# Changes to a nanobody against UPF0125 protein HND53_11910

Target, UPF0125 protein HND53_11910 from Pseudomonadota: MEPNETISVEVIYIEPNSENSLKLDLVKGSNIEQAIKTSGLLDCFPEIDLSVNKVGIFSKIQTLDTILQSGDRVEIYRPLLADPKEARRQRAKKK

Starting nanobody, numbered sequentially along the chain: QVQLVESGGGSVQAGGSLRLSCAASGQTYSIKTFGWFRQAPGKEREGVAALRRSDGSTYYADSVKGRFTVSLDNAKNTVYLQMNSLKPEDTALYYCAAVGAYLDNPFNLRLYRYWGQGTQVTVSA

Predicted complex (target, then binder):
């Protein structure tokens, strides 16, 4: 079976002690959510919740519906604890 | 969907050899990486050998290098593990595994989607 046109992407779940990286072939026009679901990482790591974990491409946060290009690296980040003091500090520095 | 069935396990004396087979069936075109893992009683499952389908690259745990050889027969969709110079510490339940992706760490068992039932290898002193 020959797929129509495919792209090659990497999907990674970053953990402090290990790198969980997969390289996949997807149908052209696939988005981040489709890449993550196809990778099987949600089954491998049940702690991942896409409503909580941020995702991105090459360290830049993106939405789940972002269309992928061949060579993209889709990254699933560990949850960030919001730091309200940091956000206030940045806004307050213009006194 | 992919099914994996191991065979070839058994009992052998130290210094002996066994050849394990793992027959893949179903949507086998999707498989990009094969792995062999083992689990001894009371121990965690560990990687033994792996094979990347695209270029035939092989990977081995340090404890088995030079003694074990992984290979693939694409026509039969069958992965083999030739085990020579067996030691009692090689006694374990051996699992074949597969995934539809290329792995940076081929021994990261959490990334393998398909698993066989295991075949027992017992090495007597």

All structures and outcomes below are computed from predicted complexes, and none is measured.

## L103F

L103, in the nanobody's CDR3, rests against target L22. Swapping it for phenylalanine is predicted to weaken binding. The mutant has no reliable docked position, so the contacts offer no explanation, though the larger ring may not fit these surroundings. The starting design remains the template for further changes.

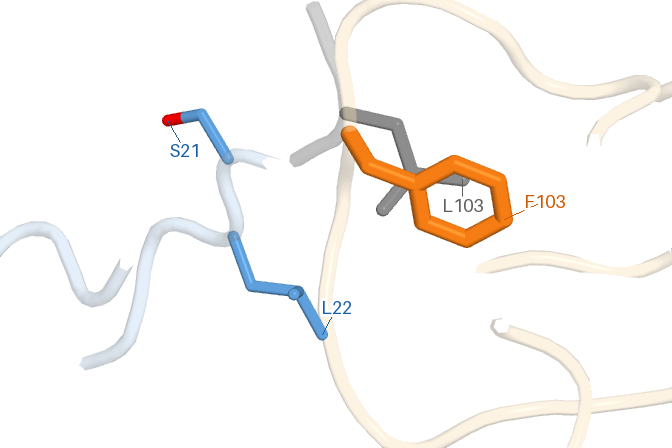
L103F near target S21 and L22, with the old side chain in gray, the new one in orange and target residues in blue. Here and below, any dashes link polar atoms that lie close in one sampled model; the text follows the consensus of the predictions, so the two can differ.

## R113P

R113, late in CDR3, only grazes target T38. With proline here, the modelled interface improves, and the mutant becomes the template.

P113 sits against target G40 and C44. A compact, nonpolar ring probably suits this helical patch better than a long, charged chain, and it may also stiffen the loop. Elsewhere, binder D104 gains a salt bridge to target K23, while binder K32 loses its bridge to target D25.

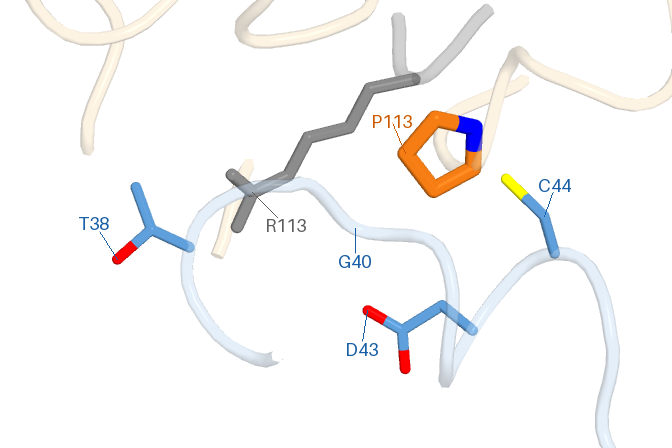
R113P with target T38, G40, D43 and C44.

## G100N + L103F + D104E + L111Y

All four positions are in CDR3. G100 brushes target L24, and L103 leans on target L22. D104 pairs with target K23 but lies near the like-charged E10, while L111 contacts target N20, L22 and F45. The combination is a predicted gain and is carried forward.

N100 lies against target T38 and hydrogen-bonds to its backbone. F103 covers target N20 as well as L22, and Y111 extends its reach to target L41. E104 gives up both the salt bridge and the nearby repulsion, and its backbone bonds to target N20, as does that of binder N105. Binder K32 recovers its bridge to target D25, and binder N108 bonds to target E19 in place of its earlier link to that residue's backbone.

Fuller coverage of the hydrophobic patch plausibly helps, but no single change can take the credit. L103F was a loss alone, so its effect seems to depend on its neighbors.

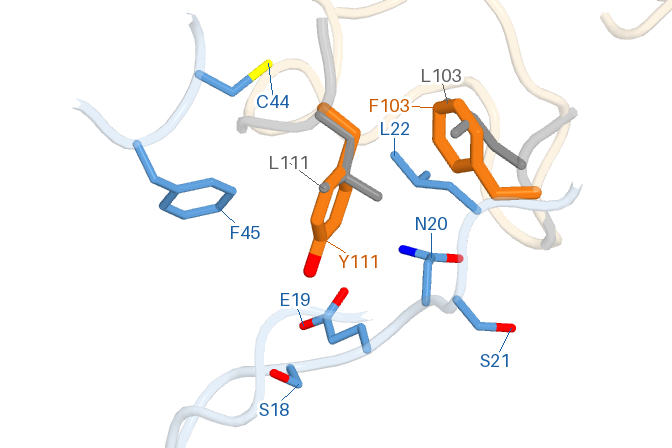
L111Y and L103F beside target N20, L22, C44 and F45.

## Y102L + N105F + R110Y + Y111F

Y102 lies along target K23, bonded backbone to backbone, and N105's backbone bonds to target N20. R110 pairs with target E15 and touches F45, while Y111 spans target N20, L22, L41 and F45. The modelled interface deteriorates sharply, so the template stays.

No dependable pose emerges. Losing the arginine's charge or the Y111 hydroxyl could matter, but the four effects cannot be separated.

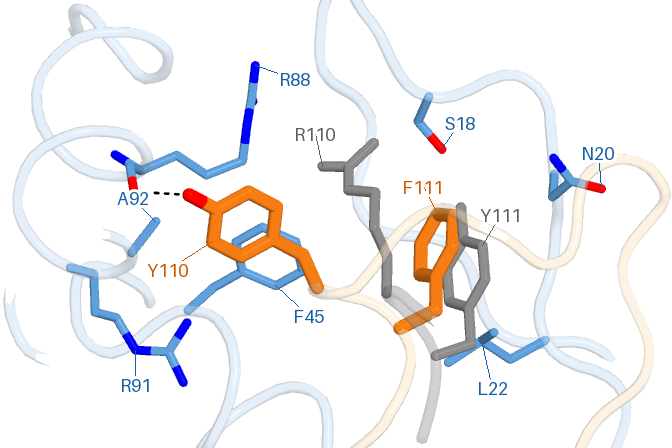
Y111F and R110Y with target residues including N20, L22 and F45.

## F103N

F103 covers target N20 and L22. Asparagine in its place gives a large predicted loss and is dropped.

N103 keeps only the L22 contact. Binder Y111 gains a hydrogen bond to the target's N20 backbone, but the K32 salt bridge, N100's packing and N105's backbone bond all disappear. A small polar group is probably a poor cover for leucine, and the ring may have helped seat the whole loop.

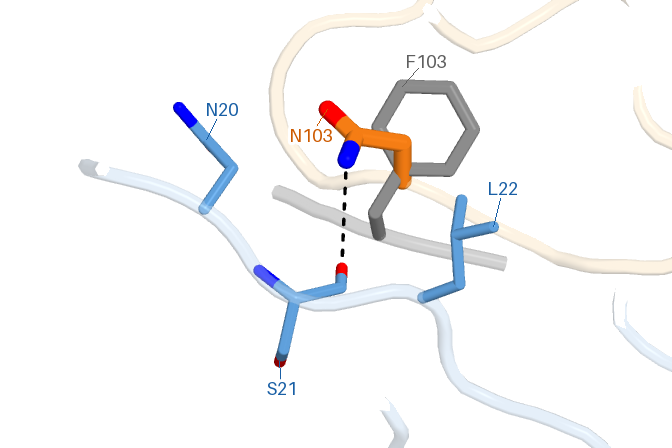
F103N with target N20, S21 and L22.

## N100R + E104Y + Y112F + Y114I

N100 both touches and hydrogen-bonds to target T38, and E104's backbone bonds to target N20. Y112 and Y114 make only glancing contact with target C44 and D43, respectively. Together, these changes are predicted to weaken binding greatly and are not kept.

R100 merely skims target L24 and T38. Y104 preserves the backbone bond, F112 still grazes C44, and I114 has no consistent partner. Binder N108 also loses its bond to target E19. The lost hold on T38 is a reasonable suspect, although this mutant does not isolate it.

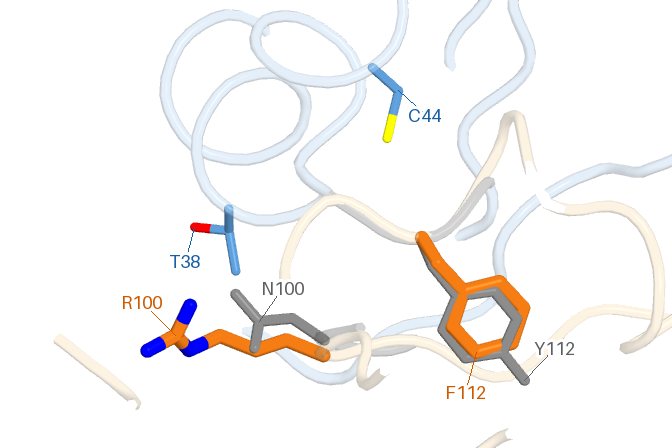
N100R and Y112F with target T38 and C44.

## N100L

Here leucine alone replaces the asparagine that bonds to the backbone of target T38. The modelled interface deteriorates, and N100 stays.

L100 only brushes target L24 and T38, and binder N108 again loses its bond to target E19. Leucine is close to asparagine in size, but its side chain cannot hydrogen-bond, which suggests that bulk alone is not enough here.

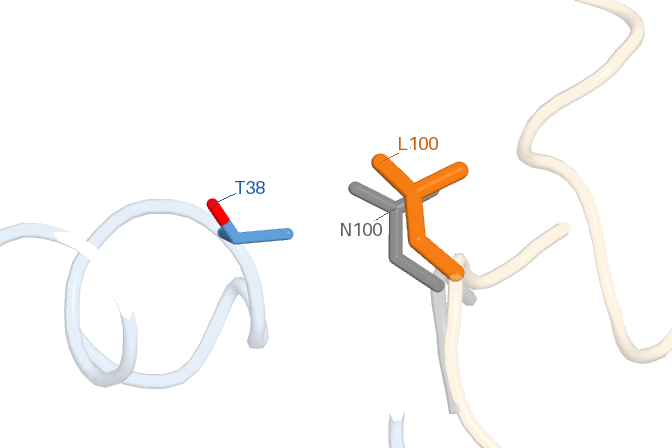
N100L next to target T38.

## K32L + Y102F + R110V + Y111I

K32, in CDR1, and R110 form salt bridges with target D25 and E15, respectively. Y102 runs beside target K23, and Y111 covers the target patch around L22 and F45. The result is a steep predicted loss, leaving the template as it was.

The mutant cannot be placed with confidence. Removing both positive partners of the target's acids while shrinking residue 111 is a plausible cause.

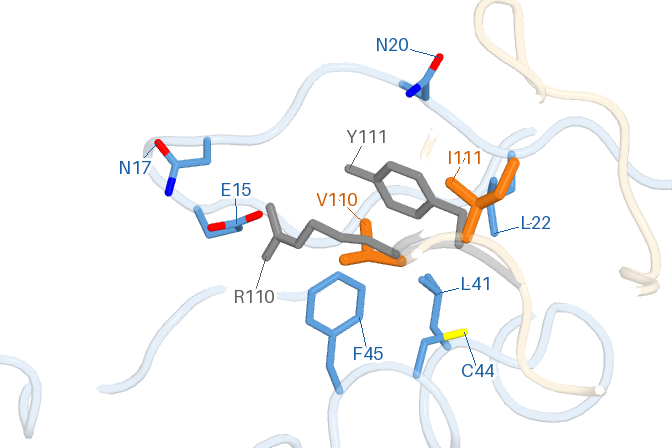
Y111I and R110V, laid onto the template's pose, near target E15, L22, L41 and F45.

## Y102F + N108S + Y111L + P113H

Y102 contacts target K23, and N108 hydrogen-bonds to target E19. Y111 lies over target N20, L22, L41 and F45, and P113 meets target G40 and C44. Predicted binding weakens substantially, and the set is discarded.

There is no trustworthy pose to inspect. Leucine at 111 was tolerated in the earliest designs, so that reversion need not be the whole cause.

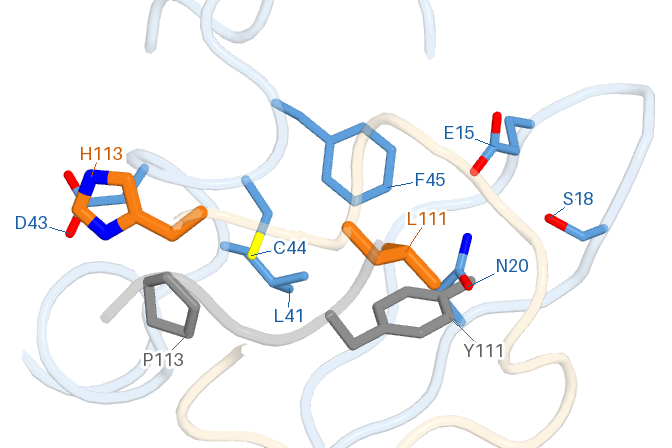
Y111L and P113H with target N20, L41, C44 and F45.

## Y102R + N105S + Y111H + P113L

Y102 and N105 use their backbones to bond to target K23 and N20, while Y111 and P113 cover the surface from target L22 to C44 and F45. This mutant brings a large predicted loss and is set aside.

Its docking is uncertain. Arginine could be repelled by target K23, and histidine offers the hydrophobic patch a smaller, more polar ring, but neither idea is tested separately.

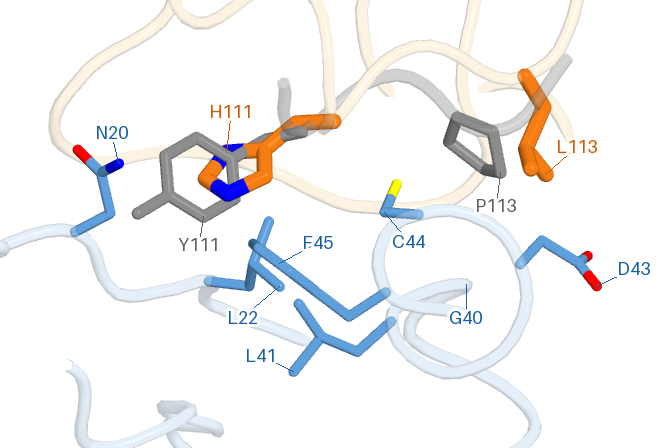
Y111H and P113L near target L22, G40, C44 and F45.

## Y111T

Y111 reaches target N20, L22, L41 and F45. With threonine as the only change, the modelled interface deteriorates badly, so tyrosine is retained.

No convincing binding position is found. Threonine has a hydroxyl too, but is probably much too short to span these residues.

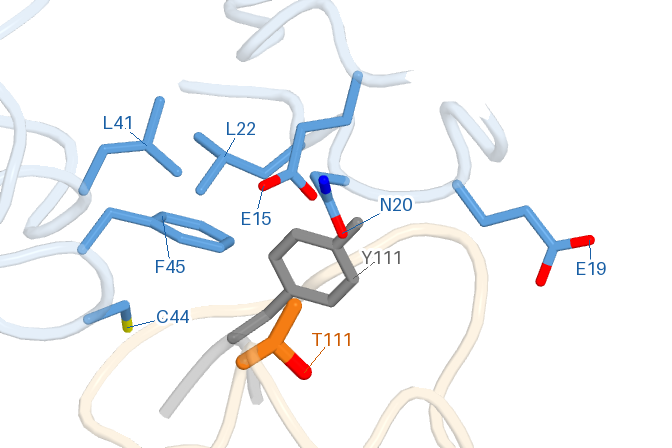
Y111T among target residues including N20, L22, L41 and F45.

## Y102T

Y102 rests its ring against target K23 and shares a backbone hydrogen bond with it. Threonine here is predicted to strengthen binding, making this mutant the new template.

T102 keeps the backbone bond and drops the packing, so the ring appears dispensable. The contacts alone do not explain the gain. One possibility is that threonine, which favors extended backbones, helps this stretch pair with the target's strand.

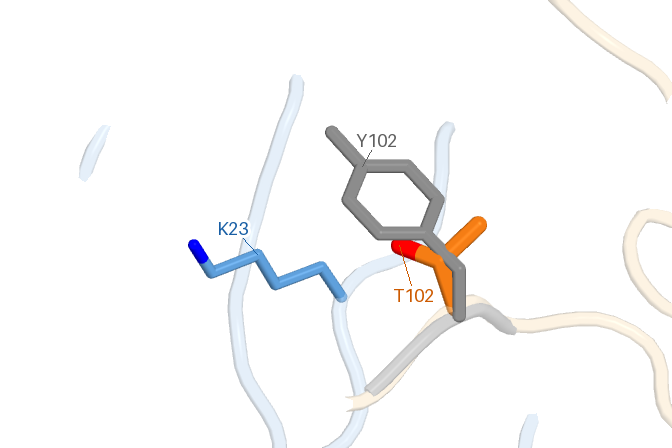
Y102T beside target K23.

## V99P

V99, near the start of CDR3, makes faint contact with target S39. Proline produces a large predicted loss and is not adopted.

P99 has no persistent target contact. So small a difference hardly accounts for the outcome. More likely, proline's restricted backbone disturbs the path of the loop that follows.

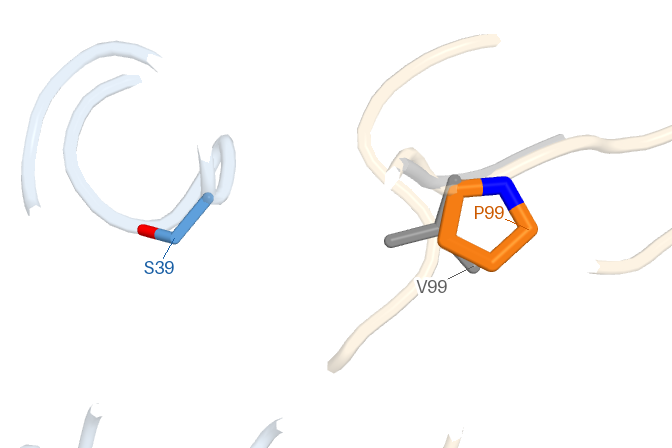
V99P near target S39.

## K32A + T102R + F103I + Y112R

K32 touches target L24 and forms a salt bridge with D25. T102 bonds to the backbone of target K23, F103 covers target N20 and L22, and Y112 skims target C44. The modelled interface deteriorates severely, and the template is unchanged.

The complex has no well-defined arrangement. A salt bridge partner and two aromatic rings go at once, so blame cannot be assigned.

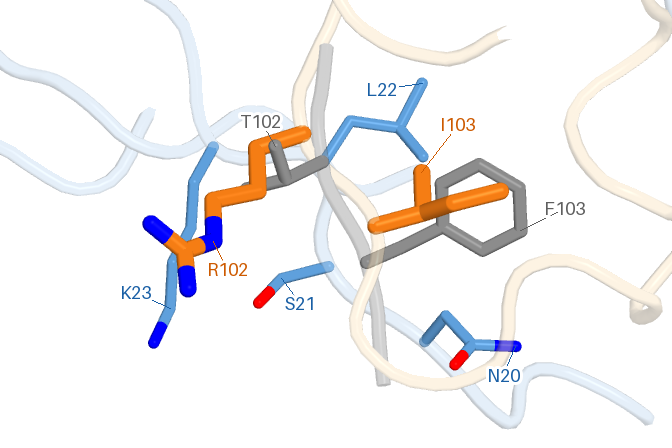
T102R and F103I, laid onto the template's pose, with target N20, S21, L22 and K23.

## N100T

N100 fits against target T38 and bonds to its backbone. Changing it to threonine is predicted to weaken binding considerably, so asparagine stays.

T100 still makes the hydrogen bond but loses the packing. Taken with N100L, this suggests that the site needs both polarity and asparagine's shape. The contacts do not explain why the loss here is the larger one.

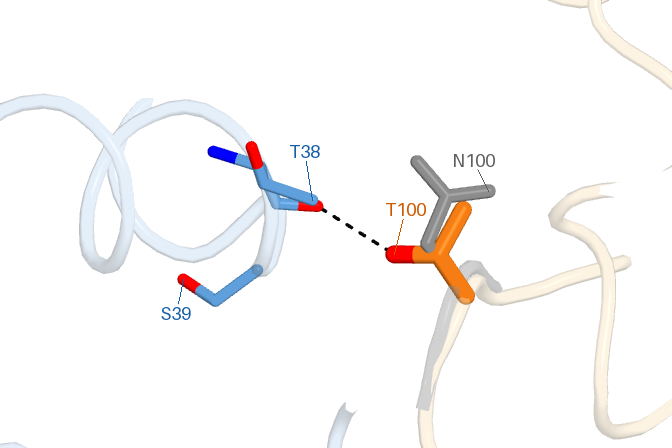
N100T with target T38 and S39.

## Y112L

Y112 has only marginal contact with target C44. Leucine at this position gives a heavy predicted loss and is rejected.

The mutant lacks a credible pose, which that slight contact cannot explain. The tyrosine may instead support the fold of CDR3, holding its neighbors Y111 and P113 in place.

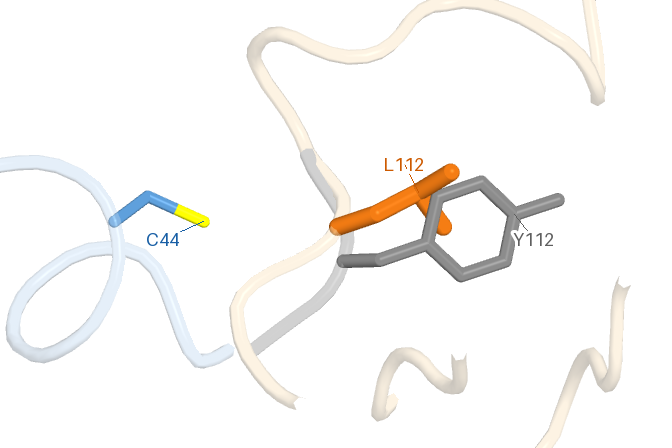
Y112L near target C44.

## N100L + N108W + R110K + P113Y

N100 holds target T38, and N108 now only grazes target E19 and N20. R110 engages target E15 and F45, while P113 sits against target G40 and C44. Predicted binding falls sharply, and none of the changes is kept.

The placement is unreliable. N100L was already unfavorable alone, and two bulky new rings may add crowding. The effect of lysine at 110 cannot be judged separately.

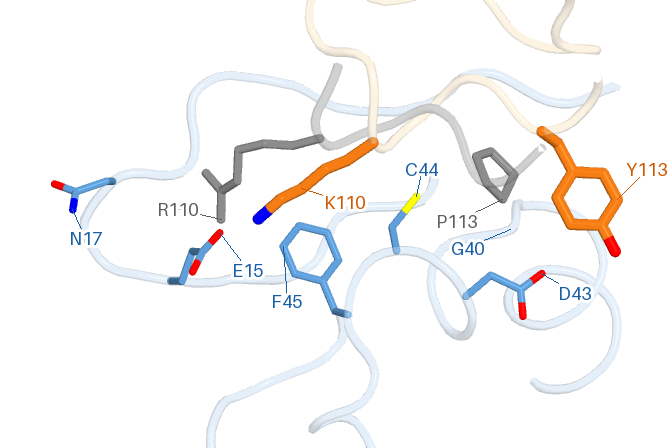
R110K and P113Y with target E15, G40, C44 and F45.

## Y111K

Lysine replaces the tyrosine lying across target N20, L22, L41 and F45. The modelled interface deteriorates markedly, and Y111 remains.

Again the docking is unresolved. Lysine is long but narrow and charged, so together with Y111T this points to a need for a broad, largely nonpolar surface.

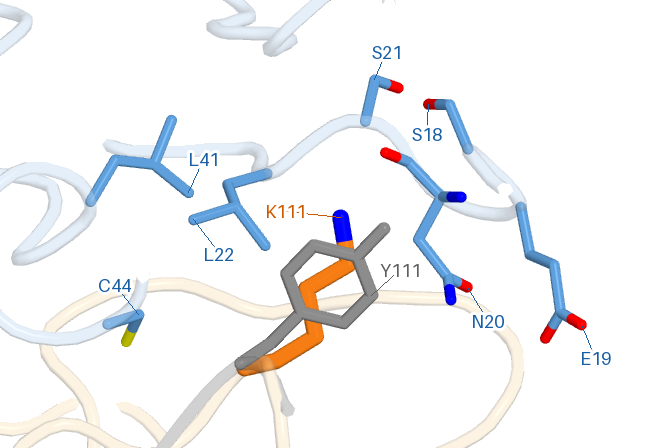
Y111K, laid onto the template's pose, near target N20, L22, L41 and C44.

## P113M

P113 nestles against target G40 and C44. Methionine causes a large predicted loss, so proline is kept.

No pose can be trusted. Since methionine is also nonpolar, proline's advantage probably comes from its compact shape or its restraint on the backbone.

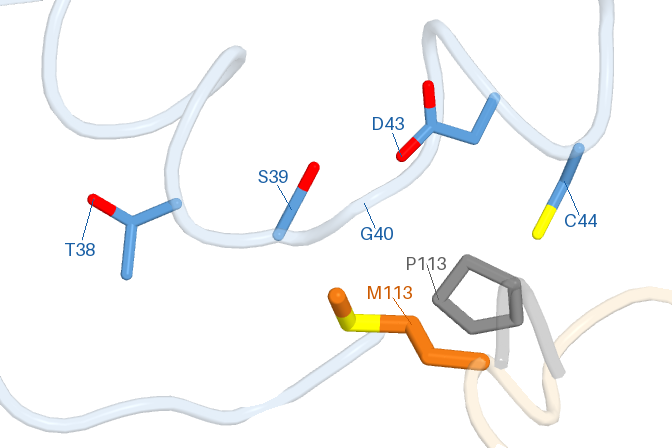
P113M with target G40, D43 and C44 among the residues drawn.

## The final design and what the target favors

The best design combines G100N + Y102T + L103F + D104E + L111Y + R113P. Its predicted binding is much stronger than that of the start, though the modelled interface is only moderately confident.

Final sequence: QVQLVESGGGSVQAGGSLRLSCAASGQTYSIKTFGWFRQAPGKEREGVAALRRSDGSTYYADSVKGRFTVSLDNAKNTVYLQMNSLKPEDTALYYCAAVNATFENPFNLRYYPYWGQGTQVTVSA

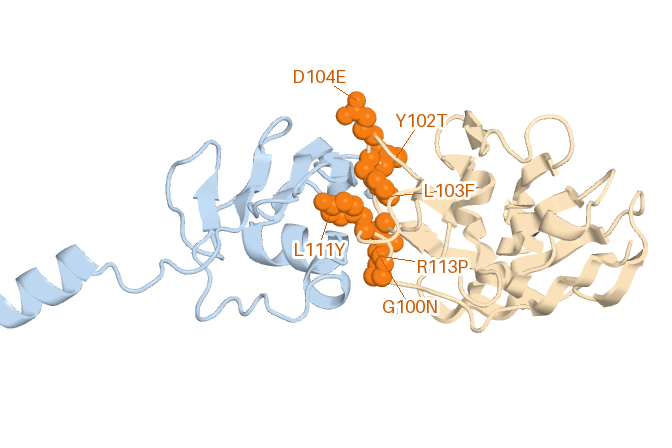
The final complex, with the target in pale blue, the binder in pale orange and side chains that differ from the start as orange spheres.

The predictions favor a CDR3 that covers the target's L22, L41 and F45 patch and neighboring N20. In the final loop, aromatic F103 and Y111 do much of this, with A101 also against target L22. On either side, the models prefer asparagine at binder position 100, for packing and hydrogen bonding with target T38, and proline at 113, against target G40 and C44.

Binder positions 102, 104 and 105 contribute backbone hydrogen bonds to target K23 and N20, with threonine preferred over tyrosine at 102. Positive K32 and R110 complement target D25 and E15, although neither was changed alone.

The predictions argue against a small polar residue at 103, a short or charged one at 111, leucine or threonine at 100, and methionine at 113. They also favor leaving V99 and Y112 in place, since these residues may shape the loop despite hardly meeting the target.